Client: How does the starting antibody Fv sit on the target, a helix-turn-helix type 11 domain-containing protein?

Target: MNIVDYIPVGYQNAVTRKQLCILTGLSDRKVRDLIADARRETPIINQQDSKGYYIPDTGSIIDMCALRRYVKQEEHRLKSIGWSLKAARRAAGDE

Starting design: VH: EVKLVESGGGLVKPGGSLKLSCAASGFTISKYFMSWVRQTPEKRLEWVVSISKYDLTLYLDSVKGRFTVSRDNARNILYLQMTSLRSEDTAMYFCARLKFSLYDTPDDKGVWGAGTSVTVSS VL: DVLMTQTPLSLPVSLGDQASISCRSSQTLLDHKGNYALDWFLQKPGQSPKLLIYKASNRESGVPDRFSGSGSGTDFTLKISRVEAEDLGVYYCFQMLYLPATFGGGTKLEIK

In silico complex, binder last:
């Protein structure tokens, strides 16, 4: 099962996790795990506005803006983790 | 109040380079979707490039690889670096804050500068 | 690319007349919120373009109520109920929903 086949292109076509459960016949937990795994290869956006998941349409200016925002948010989280790890490694004597 | 002022235009030979500047006052450019729009001698308007608050850059296909949009947030200036200029790039270049409704971008009134002229001729 | 076709190319009118300008897009401009993402600009002689109408029918701040926009799908109309001398210039429709953003070819409003 490839969950990406059930996730539409374009924000206007977004599907909720409940809809994905219905379409796939899978549990909520399994759908979440499949989405998390699929995100390793494919950008899957959820704007947290109750519209659900979509793959950004590269021809849509709004979708590309949303993708860039998502990238920046994830980069910020990665940097925050890196700073915390650096301090901990210093205290442990690794650095 | 809110104002955009372009500079850096001029006459250049094909293959040459120019860097356009757009000084903004009355608002912070890094919070907005900012654009360059050009008007040809035939009065056609053509969108050229935009930069989002999250540094997404979008280019007209015919200028990809030749033009680079950037901004200096500390000085509140938008730039357009143009290289490998062609005769079809001859236009009045406007800096614009276009009214563009994103879910996290301010939907304030649109603002255009008066433009700066670029002529590409042998 | 989304092609934006304006008609007429030139529109001569007498002061006080109603004017109507058409813009047709090569694909629907319906956005994710149910709005039609079609803007209208006026460029007066010697000036930069100014936004008149956004999302097909909304007047920008400071635009007189004699300007109205309508339309849906791919067909859009700008109307001026009573043309005044200050309305002269070139009118452009514009979409920024799809890459590349595109303008119509313009309609020149001029006095007979």

Consultant: All structures and binding outcomes here are computed, not measured. Numbering runs sequentially along each chain. The heavy loops cover the target's helical I61 to K72, with heavy D55 and D104 forming salt bridges to target K72 and R69. Light CDR-L3 makes backbone hydrogen bonds with target G59 and I61. The best design so far is our template.

Client: If heavy L to Y at position 102 and Y to H at 103 were the only differences, would predicted binding remain the same?

Consultant: Yes, about the same, so the template stays. In CDR-H3, heavy Y102 keeps target I62 and C65 and adds hydrogen bonds to Q47 and A66's backbone, while heavy H103 trades target Q47 for R69. Extra polar bonds may only repay the cost of displacing water.

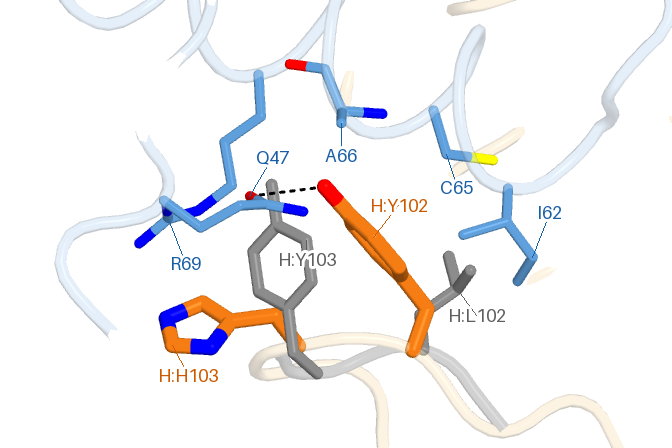
Heavy L102Y and Y103H with target Q47, I62, C65, A66 and R69; old side chains are gray, new ones orange and target residues blue. In every panel, a dashed line is a polar contact in that particular model; only those that persist from model to model count as bonds in the text.

Client: Tag this candidate better, worse or tie: heavy F to Y at 33, heavy L to E at 56, and light L to S at 97.

Consultant: Far worse, as predicted, with no reliable placement. Heavy F33 touches target I61 and C65, heavy L56 touches M64, C65 and R68, and light L97 touches I62. All three become more polar, which probably suits this greasy patch poorly.

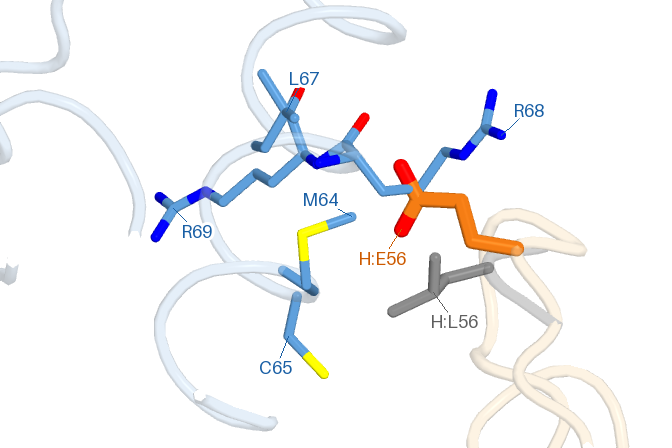
Heavy L56E, laid onto the template's pose, with target M64, C65 and L67 to R69.

Client: Tell me if heavy Y to D at 54, L to Y at 58 and F to L at 100 compromise binding.

Consultant: Yes, predicted binding is badly compromised, and the pose is uncertain. Heavy Y54 lies along target R68, R69 and K72, while heavy L58 and F100 meet target I61. Aspartate complements those positive charges, but losing two rings and adding a hydroxyl near I61 may cost more.

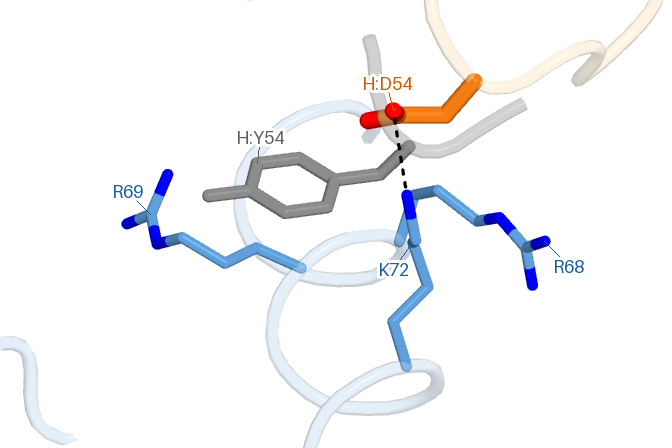
Heavy Y54D with target R68, R69 and K72.

Client: Label heavy I to F at 29, F to M at 33 and L to F at 58 as gain, loss or neutral.

Consultant: A large predicted loss, without a dependable pose. In the template, heavy I29 has no lasting target contact, while heavy F33 and L58 flank target I61. All three remain hydrophobic, and the contacts don't explain the drop.

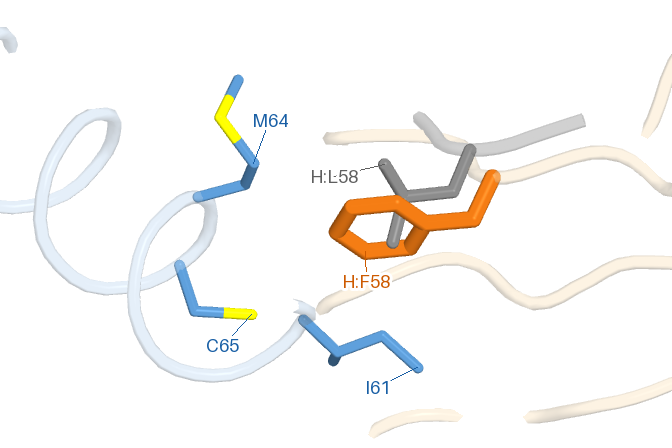
Heavy L58F with target I61, M64 and C65.

Client: With heavy Y to W at 54 and light Y to T at 98, would binding hold?

Consultant: No, it is predicted to fall sharply, leaving the placement unclear. Tryptophan may crowd target R68, R69 and K72, or threonine may lose light Y98's faint contact with target G59 to I61.

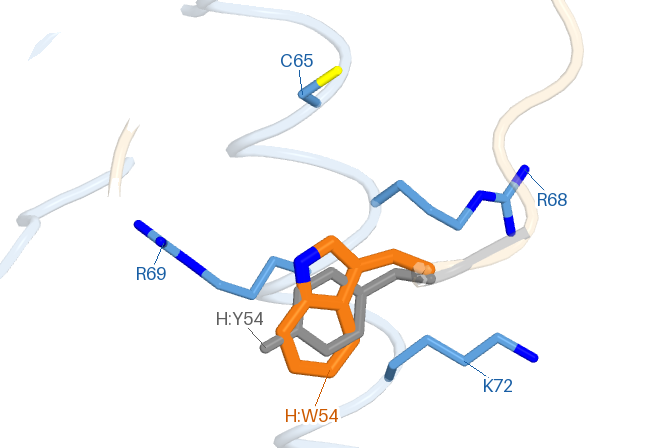
Heavy Y54W with target C65, R68, R69 and K72.

Client: How would you tag heavy L to F at 58, light N to T at 58 and light M to L at 96?

Consultant: Better, by prediction, and this becomes the template. Heavy F58 reaches target M64 and C65 as well as I61, plausibly filling out the hydrophobic patch. Light 58 stays clear and light 96 still just brushes target I61. Heavy Y54 and L102 gain backbone hydrogen bonds to target R68 and R69, while heavy L56 loses target C65. Heavy F58 also featured in a losing candidate, so it cannot take sole credit.

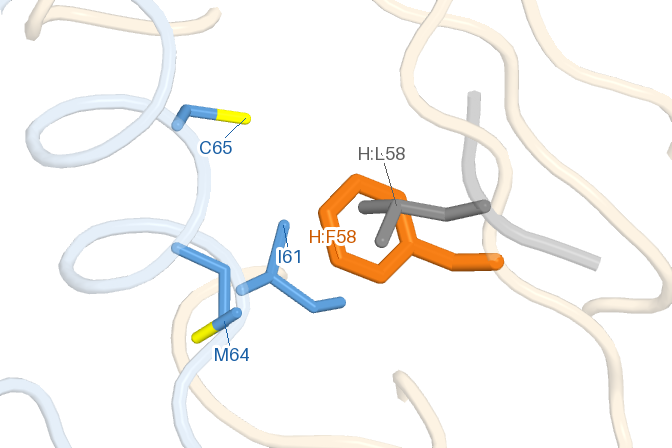
Heavy L58F with target I61, M64 and C65.

Client: Do heavy L to Y at 56 and F to Y at 58 compromise binding?

Consultant: Yes, severely in the prediction, and no pose is convincing. These CDR-H2 residues share target M64. A bulkier heavy 56 may not fit, or a hydroxyl at heavy 58 may be buried without a partner.

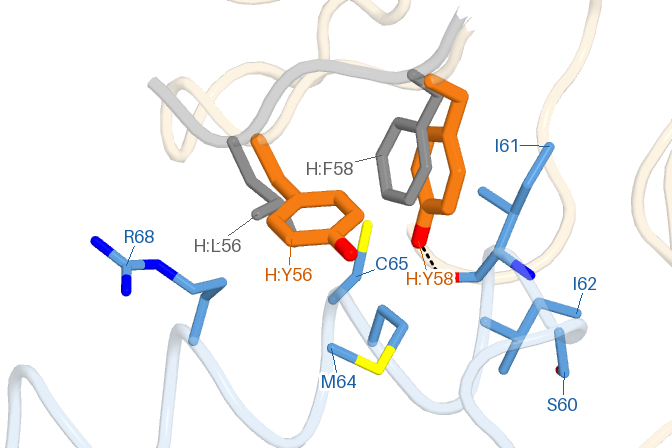
Heavy F58Y and L56Y with target S60 to I62, M64, C65 and R68.

Client: What label goes on heavy S to Y at 101, heavy L to V at 102 and light L to N at 96?

Consultant: Loss, predicted to be large, with the placement unresolved. Heavy L102 spans target I62, C65, A66 and R69, and valine may fall short. Tyrosine also adds bulk near target I62, and asparagine adds polarity near target I61.

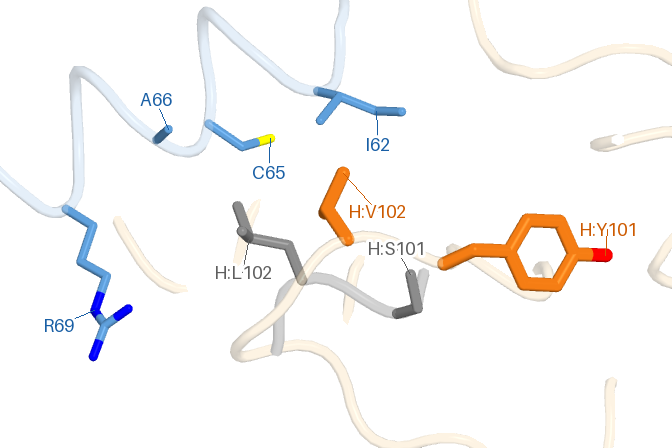
Heavy L102V and S101Y with target I62, C65, A66 and R69.

Client: If only heavy Y to H at 32 and light L to I at 97 differed, would binding stay level?

Consultant: No, it is predicted to increase, and both changes carry forward. Heavy 32 stays off the target. Light I97 still rests against target I62 and keeps the backbone bond to I61, though not the one to I62. Heavy L56 regains target C65, but these shifts hardly explain the gain.

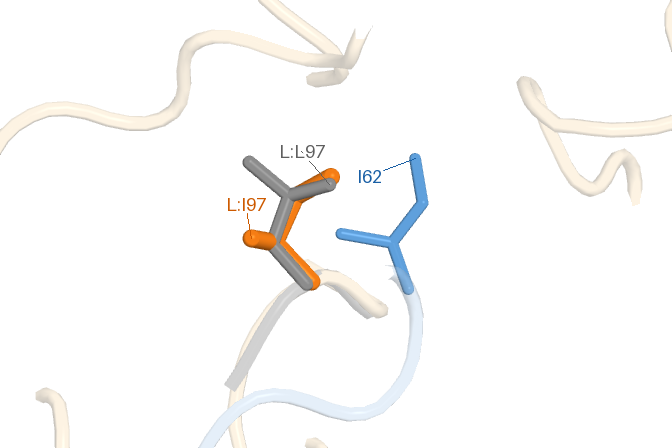
Light L97I with target I62.

Client: Tag heavy S to N at 30, heavy F to M at 33 and light L to V at 38.

Consultant: Predicted better, so this is the new template. Heavy 30 and light 38 make no persistent target contact. Heavy M33 only grazes target I61 and C65, where phenylalanine pressed against I61, and heavy L56 loses target C65 again. The contacts don't account for the improvement, but heavy 33 apparently needs no ring in this setting.

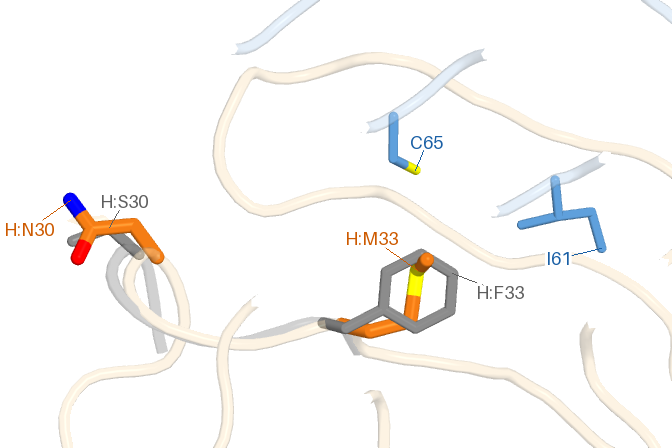
Heavy F33M and S30N with target I61 and C65.

Client: Tell me whether heavy K to E at 31, heavy L to F at 98 and light K to N at 33 hurt binding.

Consultant: No, predicted binding is intact, and the template stands. None engages the target before or after, which may be why even a charge reversal matters little.

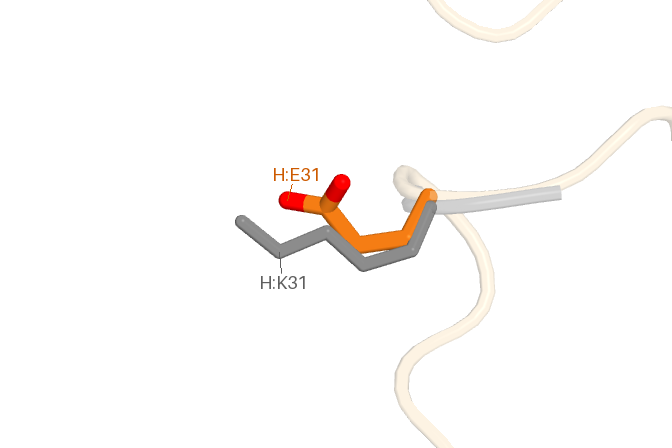
Heavy K31E, with no target residue close enough to draw.

Client: Gain, loss or neutral for heavy I to F at 29 with light Y to N at 36?

Consultant: Neutral in the prediction, so neither is kept. Both positions remain off the interface. This candidate contains all three changes of the earlier losing set with heavy F29, so their effect seems to depend on the surrounding sequence.

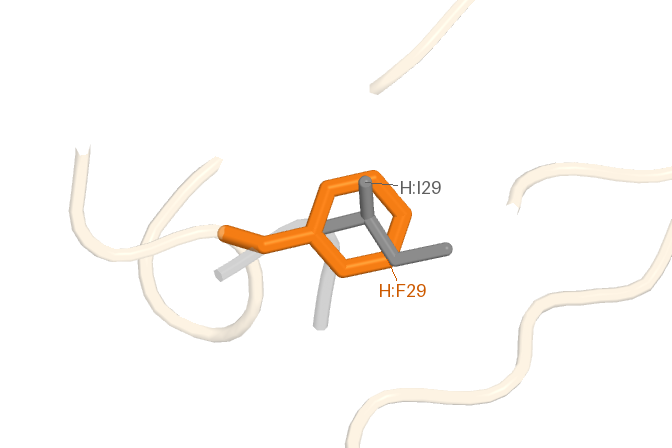
Heavy I29F, with no target residue close enough to draw.

Client: Would binding remain the same with heavy Y to N at 54 and D to E at 55?

Consultant: Yes, it is expected to, and the template stays. Heavy N54 loses target R69 but keeps K72 and the backbone bond to R68, so the ring seems dispensable. Heavy 55 merely skims target R68 either way.

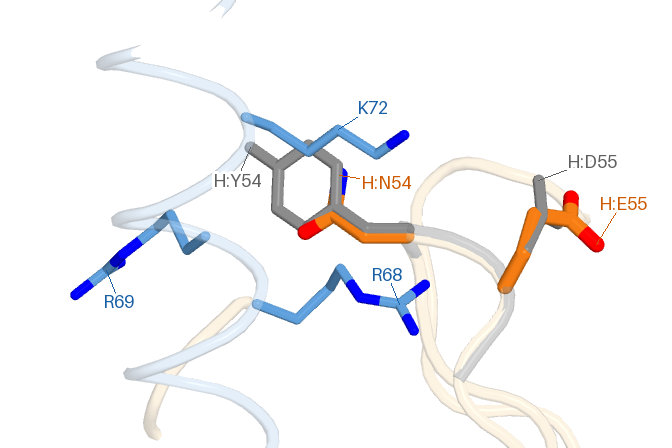
Heavy Y54N and D55E with target R68, R69 and K72.

Client: Which tag fits heavy K to P at 109, light I to V at 97 and light L to N at 99?

Consultant: A predicted tie, so none carries forward. Heavy 109 stays away from the target. Light V97 and N99 retain their contacts with target I62 and I61 and their backbone bonds to I61 and G59. Main-chain bonding probably explains the tolerance.

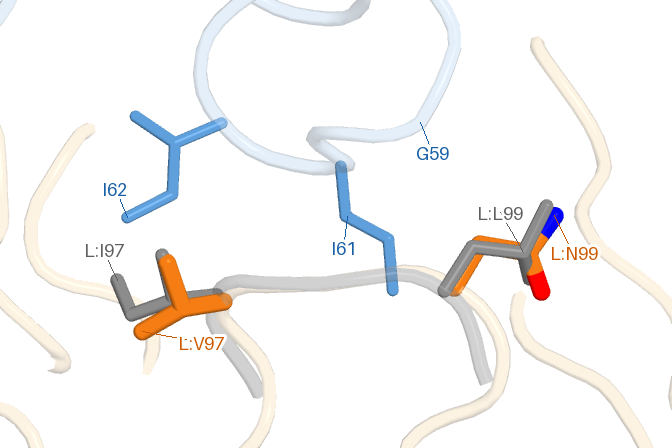
Light I97V and L99N with target G59, I61 and I62.

Client: Do heavy D to L at 55 and light L to M at 99 weaken binding?

Consultant: No, predicted binding is about level, and the template stays. Heavy 55 only brushes target R68, with no salt bridge left to lose. Light M99 preserves the contacts with target G59 and I61.

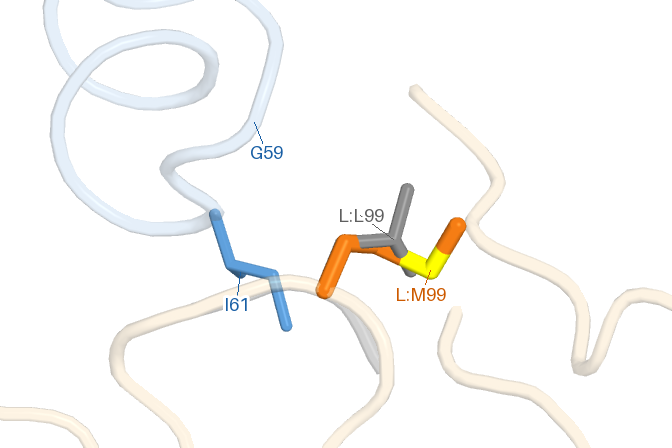
Light L99M with target G59 and I61.

Client: Which design comes out best?

Consultant: The current template, predicted to bind far better than the start, with a confidently modelled interface. It carries heavy N30, H32, M33 and F58, and light V38, T58, L96 and I97.

Final design: VH: EVKLVESGGGLVKPGGSLKLSCAASGFTINKHMMSWVRQTPEKRLEWVVSISKYDLTFYLDSVKGRFTVSRDNARNILYLQMTSLRSEDTAMYFCARLKFSLYDTPDDKGVWGAGTSVTVSS VL: DVLMTQTPLSLPVSLGDQASISCRSSQTLLDHKGNYAVDWFLQKPGQSPKLLIYKASTRESGVPDRFSGSGSGTDFTLKISRVEAEDLGVYYCFQLIYLPATFGGGTKLEIK

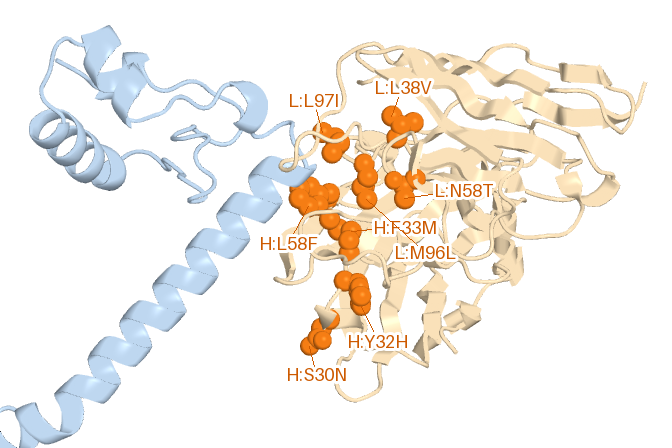
The final complex, with the target pale blue, the binder pale orange and changed side chains as orange spheres.

Client: What does this target want from a binder?

Consultant: The predictions favor hydrophobic cover over target I61, I62, M64 and C65: phenylalanine at heavy 58 and 100, and leucine at heavy 56 and 102, though heavy Y102 is tolerated in one pairing. Light 97 and 99 supply backbone bonds, with a branched aliphatic residue suiting 97 and more freedom at 99. Light H32 hydrogen-bonds to target Y11, Q47 and D63. Heavy 54 accepts tyrosine or asparagine beside target R68, and the starting salt bridges appear unnecessary.

They disfavor combinations that add polarity to the hydrophobic patch, enlarge heavy 56 or 101, or shrink heavy 100 or 102. Each candidate changes several residues, so no single culprit is established.